# Swapping side chains on a minibinder against the archaeal UPF0201 protein E6K13_10060

A lone tyrosine marked the binding site on UPF0201 protein E6K13_10060, an archaeal target. It sat on a helix beside a valine, on a surface that mixed nonpolar side chains with positively charged lysines and arginines.

Target sequence: MSATGEKFLAGTVVRTGVLRIRLRAPCRPTESPAKVKLAVLNLFPDARFAREEGEIEAESSSFDRLRDRIRAQKIRDSARHALRAGVDGHRIRFALNKQAAYVGRVNFGANSPLGDIVVDLEIEDPEALIDAIAESTTRPPPTPLG

Starting minibinder, 63 residues long: PRYKDPAPREEALAILRGALKEFEDPEAYEELRRNDPAVRMGPSREEIIRDLRERIAELEAEQ

Computed backbone of the complex, before any changes:
């Protein structure tokens, strides 16, 4: 977080502890690089693309658009499941369907024959991020089994 | 300039403008729709175009 001052105003959501989002998407010979990049930009609008040599690589520092889409599509349970399954230490790895992303939708069913957007989140506290996806859900008072 | 590395913003604009041109082409859109369930199940062509135009306008206004 060496750029903490630069993102401080937008970083009011720093409770998630996201350090970096790395994105990787294959670009098959039958695919346009611009279309693959659009798929990434639809879910990560601050993406910065590396020079490509057959695979689209990008970095982002904001989970906000993806979170908002997950909430709008009402797929928070599916997202929590996919993220939790991808936890590995201080990283969360999951995949997003490229074709859905191309039209601005989030889909964790990663069985695309052309490959998927692979998301690698570097994060201090994966549980905090996963809970933040459920943010805005009214939590009941401490009630046994709710 | 405030963006010493304008490539990220300029690259995003180029991508969005190219996509807008493609979605504004009804023949190209119908080809996408025919070949891809995600497009058929997703937002309408008009919704996609409106979103692209709004995003382009936002980036252009940041100058």
């Amino acid at each position: 977080m060496s750029a903490t001052g630069e993102k401080f105003l937008a970083g009011t959501v720093v409770r998630t502890g996201v350090l970096r989002i790395r994105l990787r998407a294959p670009c098959r010979p039958t695919e346009s690089p611009a279309k693959v990049k659009l798929a990434v930009l639809n879910l990560f609008p601050d993406a910065r693309f590396a020079r490509e040599e057959g695979e689209i690589e990008a970095e982002s520092s904001s989970f906000d658009r993806l979170r908002d889409r997950i909430r709008a599509q009402k797929i928070r349970d599916s997202a929590r499941h996919a993220l939790r399954a991808g936890v590995d230490g201080h990283r969360i790895r999951f995949a997003l369907n490229k074709q859905a992303a191309y039209v601005g939708r989030v889909n964790f069913g990663a069985n695309s024959p052309l490959g998927d957007i692979v998301v690698d989140l570097e994060i201090e506290d994966p549980e905090a991020l996963i809970d933040a996806i459920a943010e805005s859900t009214t939590r009941p008072p401490p009630t046994p089994l709710g | 300039p405030r963006y010493k590395d304008p490539a990220p913003r300029e690259e995003a604009l180029a991508i969005l403008r190219g996509a807008l041109k493609e979605f504004e082409d009804p023949e190209a859109y119908e080809e996408l729709r025919r070949n891809d369930p995600a497009v058929r199940m997703g937002p309408s062509r008009e919704e996609i175009i409106r979103d692209l135009r709004e995003r382009i306008a936002e980036l252009e206004a940041e100058q």

Every structure and outcome here was computed from models of the complex, and none was measured.

In the starting model, Ile15 and Ala19 of the binder's first helix rested against target Leu38, with Ile15 also reaching Lys37, Leu41 and Phe49. Binder Phe23 and Leu32 met the tyrosine, Tyr102, while Val39, Pro43 and Ile48 gathered around target Val103. Binder Asp5, Glu11 and Glu22 formed salt bridges with target Arg48, Lys37 and Lys35, respectively.

Each candidate made one or two swaps in the incumbent, the best binder up to that point.

## Candidate 1: V39E

The V39E variant was predicted to bind far worse than the starting design. Val39, in the binder's third helix, had rested against target Val103, and with glutamate there the binder could not be placed reliably. A charged group probably suited this nonpolar contact poorly, since burying a carboxylate strips away its water.

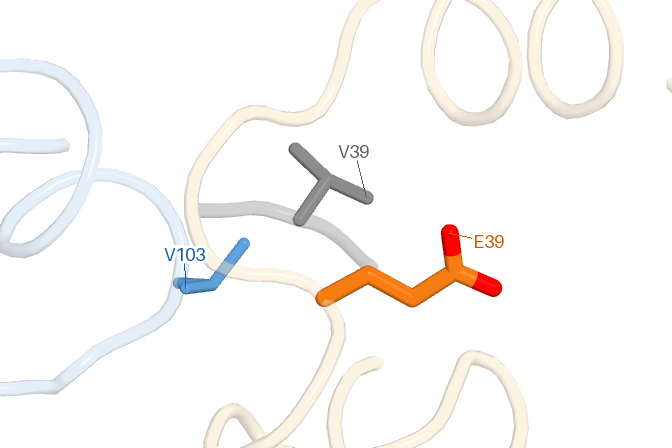
V39E laid onto the earlier pose near target Val103, with the old side chain gray, the new one orange and the target's residues blue. Only one of the repeated predictions is pictured each time, with dashes for its possible hydrogen bonds; the discussion ignores those that don't recur across predictions.

## Candidate 2: G42D and R55K

Assessed together, G42D and R55K fell far short of the incumbent in predicted binding. Loop residue Gly42 had grazed target Arg105, while Arg55, in the fourth helix, had hydrogen-bonded to target Asn42 and the backbone of Leu41. No dependable complex emerged. Lysine may have failed to reproduce those bonds, or aspartate may have strained a loop that relied on glycine's flexibility.

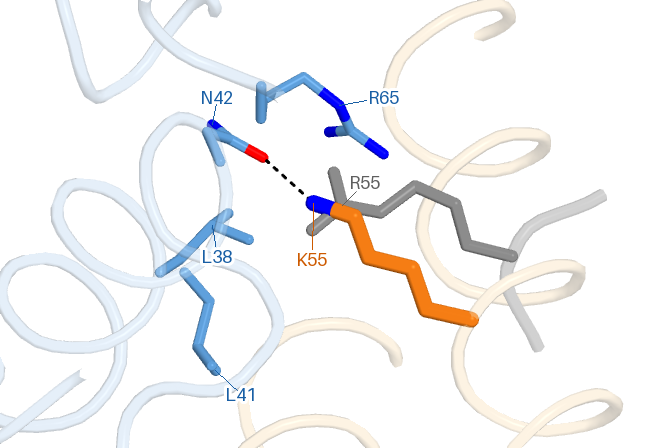
R55K beside target Leu38, Leu41, Asn42 and Arg65.

## Candidate 3: V39L and G42A

With V39L and G42A introduced, predicted affinity held about steady. Leu39 lay against target Gln99 and Ala100 instead of Val103, and Ala42 brushed Val103 where glycine had brushed Arg105.

Elsewhere, binder Tyr3 gained contact with target Ala58 and Glu59, and Glu22 settled against Lys35, but binder Asp5 lost its bridge to Arg48 and Ala38 left Ala100. Gains and losses may have cancelled. This region apparently tolerated modest nonpolar changes, though neither swap was kept.

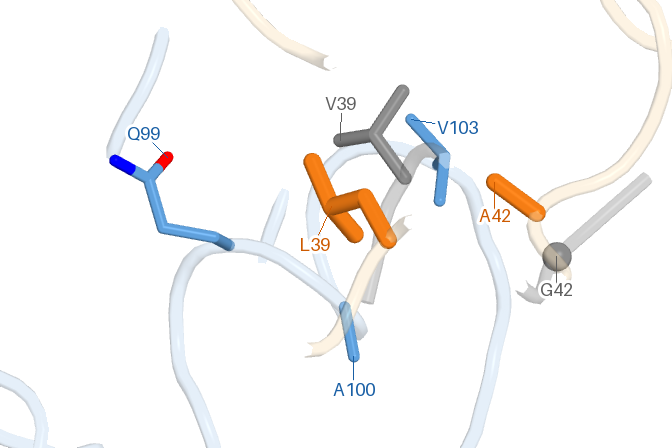
V39L and G42A near target Gln99, Ala100 and Val103, with the old binder laid onto the new pose.

## Candidate 4: D51T and R55M

For D51T with R55M, the computed call was much weaker binding. In the fourth helix, Asp51 had lightly touched target Arg65 and Arg69, and threonine removed its complementary charge. Methionine could not make the side-chain hydrogen bonds of Arg55. Either loss might explain why the model found no convincing placement.

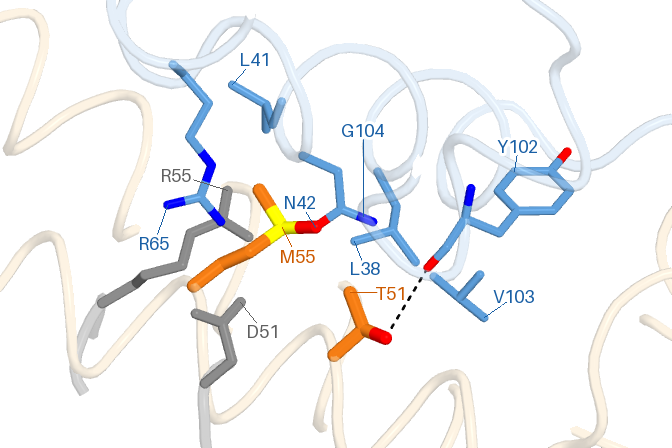
R55M and D51T among target residues including Leu41, Asn42, Arg65 and Tyr102.

## Candidate 5: P8G and R55L

The variant carrying P8G and R55L was predicted to bind far better, and it became the incumbent. Pro8, in the first helix, had pressed against target Arg48, which glycine only grazed. Leu55 gave up arginine's hydrogen bonds and nestled against target Pro45 and Arg65.

The binder shifted, gaining a salt bridge from its Glu47 to target Arg105, while its Asp36 and Ala38 eased away from Gln99 and Ala100, respectively. Arg55 had held a positive charge close to target Arg65, so relief of repulsion was a plausible contributor. Glycine may also have helped the shift, and neither swap was tested alone.

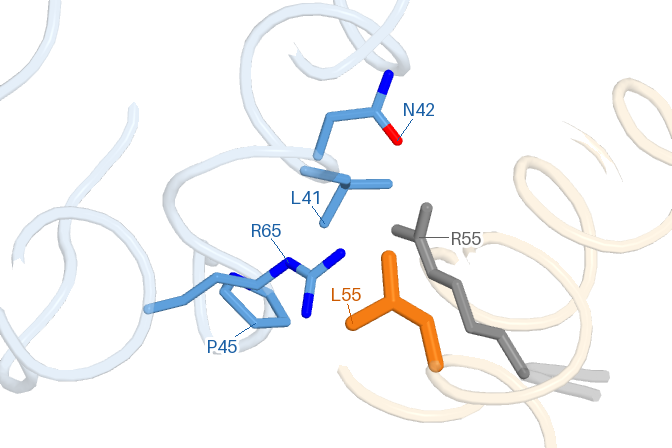
R55L with target Leu41, Asn42, Pro45 and Arg65.

## Candidate 6: P43Y

In the predictions, P43Y underperformed the new incumbent by a wide margin. Loop residue Pro43 had contacted both target Val103 and Arg105. Tyrosine kept only Arg105, and binder Phe23 also lost its contact with target Tyr102. Proline's compact, rigid ring may have shaped the loop so that the surrounding nonpolar residues could meet.

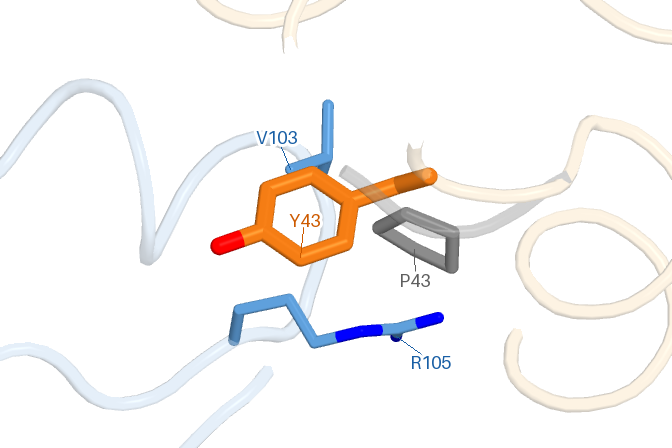
P43Y next to target Val103 and Arg105.

## Candidate 7: R2V and Y3F

Once R2V and Y3F were introduced, modelled affinity fell sharply, and the binder's position became uncertain. Both original residues, in the N-terminal loop, had lain against target Asp46, and Tyr3 had hydrogen-bonded to the backbone of Pro45 and Ala47. Phenylalanine lacks tyrosine's hydroxyl, and valine lacks arginine's reach and charge, so either could have loosened this end.

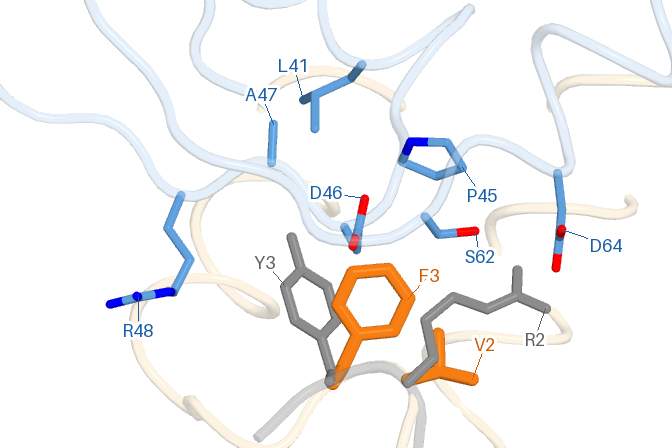
Y3F and R2V laid onto the earlier pose, near target residues including Pro45, Asp46 and Ala47.

## Candidate 8: A12E and L55F

The call on A12E with L55F was a large drop in predicted binding. Ala12, in the first helix, had sat against target Leu41, and Leu55 against Pro45 and Arg65. The variant had no trustworthy bound arrangement. Glutamate brought charge to a nonpolar contact, while phenylalanine's broad ring may have crowded its neighbours, but their effects could not be separated.

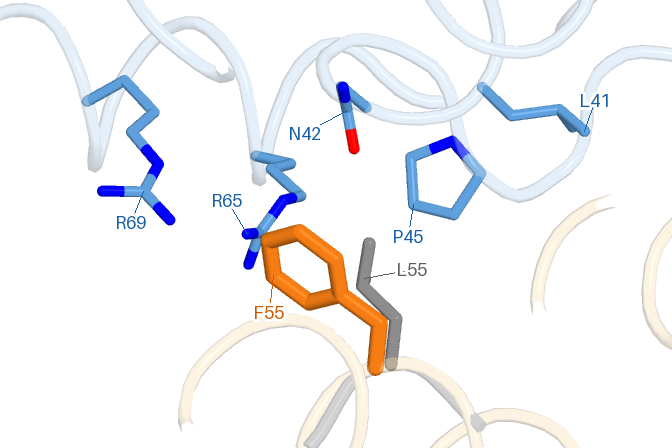
L55F overlaid on the earlier pose, with target Leu41, Asn42, Pro45, Arg65 and Arg69.

## Candidate 9: R2L

The R2L variant was expected to bind far worse than the incumbent. Arg2 had leaned on target Asp46, and leucine left the model unsure where the binder belonged. This single swap showed that position 2 mattered even with Tyr3 intact. A long, positive side chain probably suited the acidic neighbour better than a hydrocarbon did.

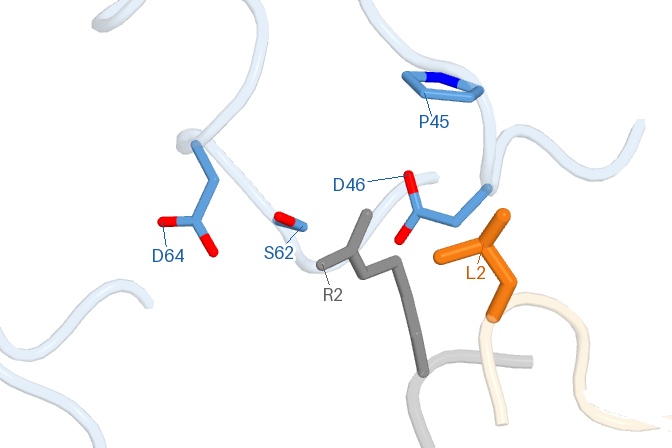
R2L laid onto the earlier pose beside target Pro45, Asp46, Ser62 and Asp64.

## Candidate 10: D5Q and A19F

When D5Q and A19F were assessed, predicted binding trailed the incumbent badly. In the N-terminal loop, Asp5 had formed a salt bridge with target Arg48, whereas Gln5 found no lasting partner. Phe19 extended alanine's contact with target Leu38 to Ala34, Lys35 and Tyr102, but the binder shifted and its Phe23 lost Tyr102. The new ring may have displaced a useful contact, and the missing bridge may have cost as much.

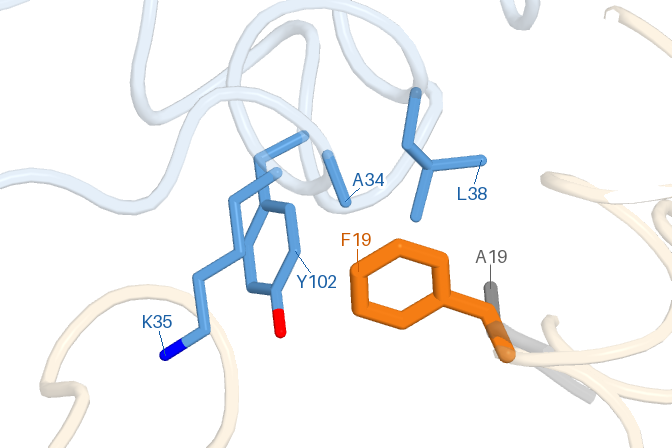
A19F among target Ala34, Lys35, Leu38 and Tyr102.

## Candidate 11: E11R and D36R

With E11R and D36R in place, computed affinity dropped steeply, and no reliable complex remained. Glu11, in the first helix, had paired with target Lys37, while loop residue Asp36 had only skimmed Gln99. Turning two acids into arginines probably set the binder against the site's many positive charges.

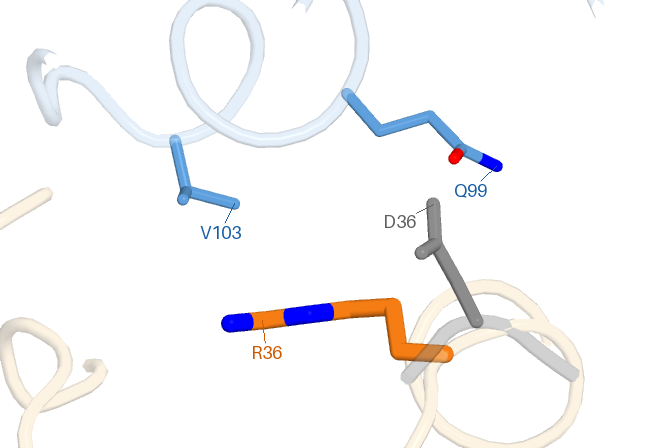
D36R superimposed on the earlier pose, with target Gln99 and Val103.

## Candidate 12: E11K

For E11K alone, the prediction was greatly weakened binding. Lysine replaced the salt-bridge partner of target Lys37 with a like charge, and the binder could not be docked with confidence. Reversing this one charge was enough, which suggested that E11R had contributed to the previous result.

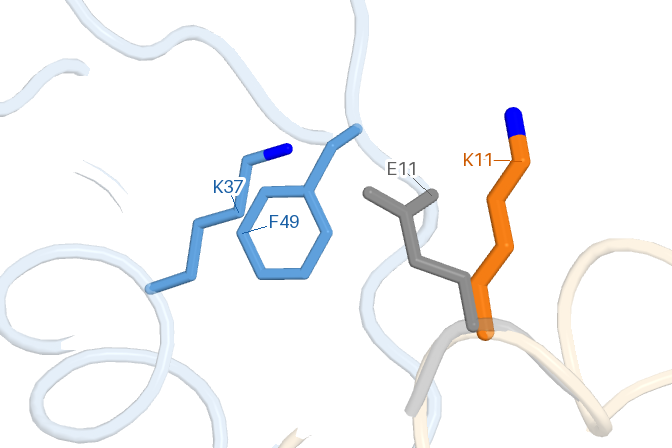
E11K laid onto the earlier pose near target Lys37 and Phe49.

## Candidate 13: G8T and E22M

The variant with G8T and E22M was modelled as a far poorer binder, with no settled placement. In the incumbent's first helix, Gly8 had only brushed target Arg48, and Glu22 had made glancing contact with Lys35 and Tyr102. Such light contacts did not explain so large a loss, though added bulk at position 8 or the missing negative charge may have mattered.

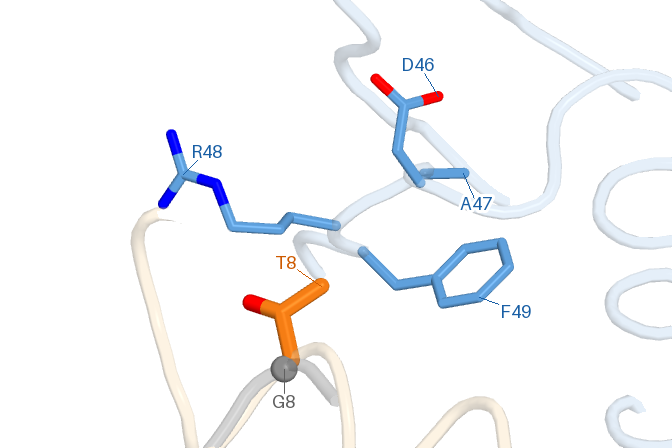
G8T overlaid on the earlier pose beside target Asp46, Ala47, Arg48 and Phe49.

## Candidate 14: D36H

Assessed alone, D36H ranked far below the incumbent in predicted binding. Asp36 had scarcely reached target Gln99, yet histidine left the complex poorly defined. The contacts offered no explanation. Aspartate often stabilises the start of a helix, so it might have supported the binder's own third helix.

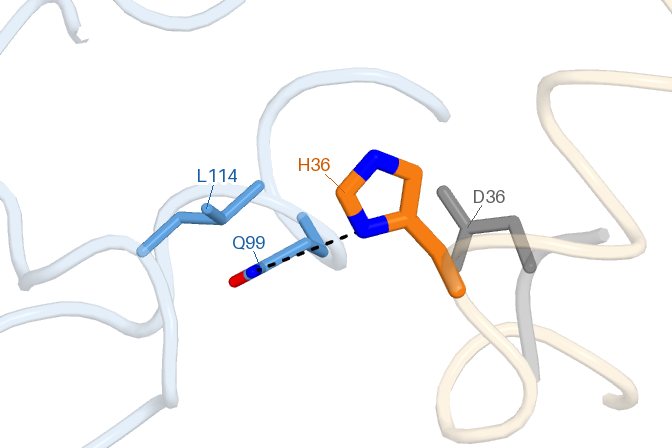
D36H with target Gln99 and Leu114.

## Candidate 15: L16F and L52I

After L16F and L52I went in, expected affinity fell a long way. Leu16, in the first helix, had grazed target Leu38 and Leu41, and Leu52, in the fourth, had grazed Leu38 and Asn42. No credible binding geometry followed. Both swaps preserved nonpolar character, so altered shape, perhaps within the binder's own core, was a likely cause.

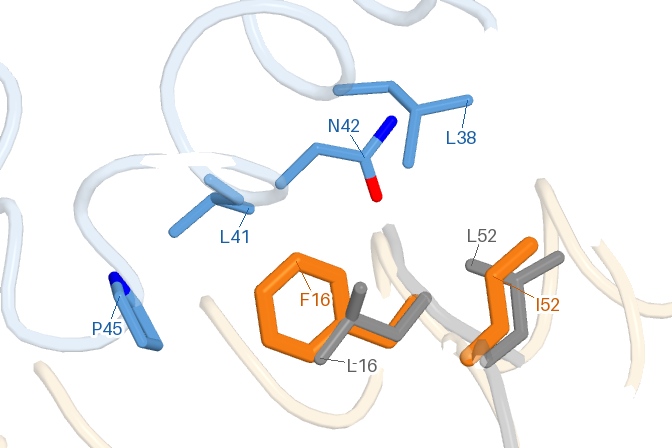
L16F and L52I laid onto the earlier pose, with target Leu38, Leu41, Asn42 and Pro45.

## Candidate 16: A12I and A38Y

The computed verdict on A12I with A38Y was much weaker binding, without a clear bound position. Ala12 had fitted against target Leu41, and Ala38, in the third helix, against Gln99. Alanine lets a helix approach a surface closely, and either larger side chain could have held the two proteins apart.

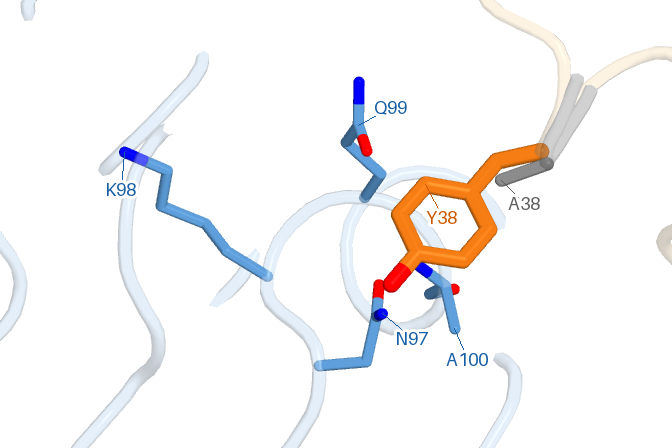
A38Y superimposed on the earlier pose near target Asn97, Lys98, Gln99 and Ala100.

## Candidate 17: L55E

The L55E variant was predicted to bind better, and it replaced the incumbent. Where leucine had rested against target Pro45 and Arg65, glutamate formed a salt bridge with Arg65. Binder Glu11 and Ile15 also gained contact with target Phe49.

In exchange, binder Glu47 and Asp51 lost their bridges to target Arg105 and Arg69, and binder Arg2 came near the like charge of Arg65. The new charge pair and added packing apparently outweighed those costs.

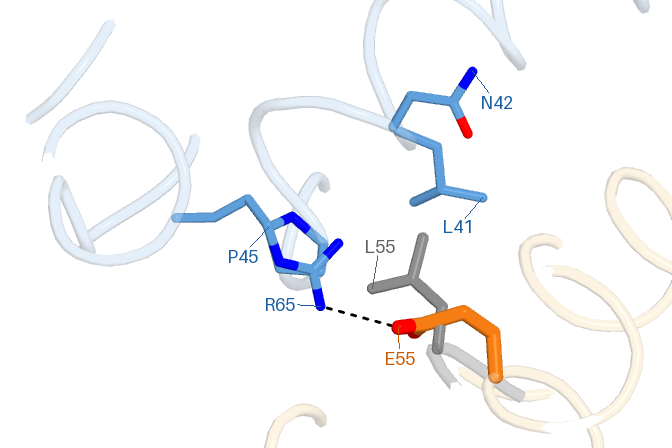
L55E beside target Leu41, Asn42, Pro45 and Arg65.

## Candidate 18: D5S and A28E

Tested on the Glu55 incumbent, D5S with A28E performed far worse in the predictions, which yielded no secure placement. Asp5 had bridged to target Arg48, whereas Ala28, in the second helix, had made no consistent target contact. Losing the charge pair was the more direct explanation, although Glu28 could have disturbed the binder itself.

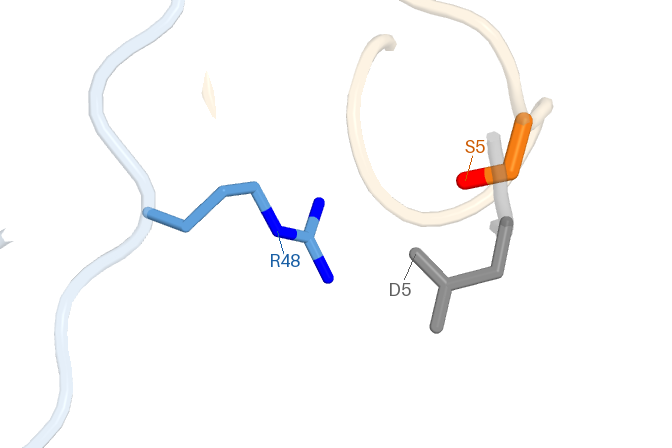
D5S next to target Arg48.

## Candidate 19: Y3I and E11N

With Y3I and E11N introduced, predicted affinity fell heavily, and the binding mode became unclear. Tyr3 had hydrogen-bonded to the backbone of target Pro45 and Ala47 while lying along Asp46, Ala47 and Arg48. Glu11 had bridged to target Lys37 and touched Phe49. Isoleucine offered no side-chain hydrogen bond and asparagine no charge, so either or both may have been responsible.

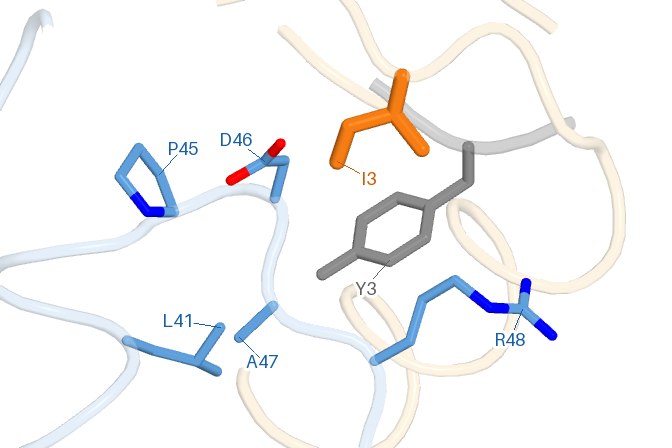
Y3I with target Leu41, Pro45, Asp46, Ala47 and Arg48.

## The resulting design: P8G and R55E

Candidate 17 was the best overall, carrying P8G from candidate 5 and a glutamate at position 55, reached by way of leucine. It was predicted to bind far better than the starting design, and its interface was modelled with confidence.

Final sequence: PRYKDPAGREEALAILRGALKEFEDPEAYEELRRNDPAVRMGPSREEIIRDLREEIAELEAEQ

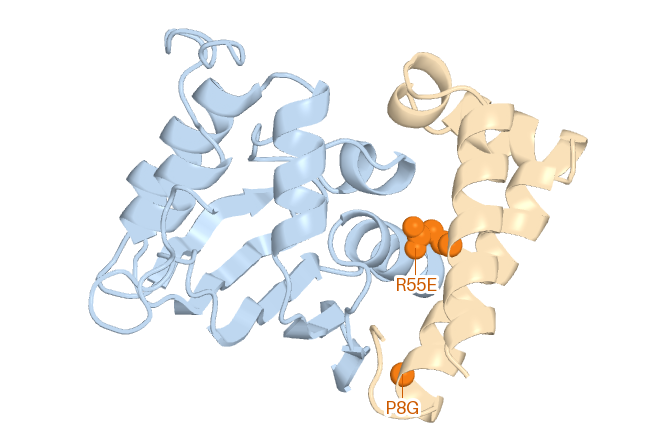
The whole final complex, with the target pale blue, the binder pale orange and the changes from the start, P8G and R55E, as orange spheres.

## What this target wanted from a binder

The predictions favored acidic side chains facing the target's positive ones: binder Asp5 with Arg48, Glu11 with Lys37, Glu22 with Lys35 and Glu55 with Arg65. Single swaps gave the clearest support at position 11, where lysine fared far worse, and at position 55, where glutamate beat leucine. Leucine had itself been part of a large gain alongside Gly8, whose separate contribution remained unknown.

The favored nonpolar contacts came from binder Ala12, Ile15, Leu16 and Ala19 around target Leu38 and Leu41, and from Phe23, Leu32, Val39, Pro43 and Ile48 around target Tyr102 and Val103. At the N-terminus, the models preferred a long, positive Arg2 and a hydrogen-bonding Tyr3 against the target loop from Pro45 to Ala47.

Single swaps argued against a positive charge at binder position 11, an acid at 39, a large ring at 43, leucine at 2 and histidine in place of Asp36. Paired swaps suggested, less firmly, avoiding extra bulk at positions 8, 12, 16, 19 and 38. Overall, the predictions favored a close-fitting nonpolar surface bordered by acids within reach of the target's lysines and arginines.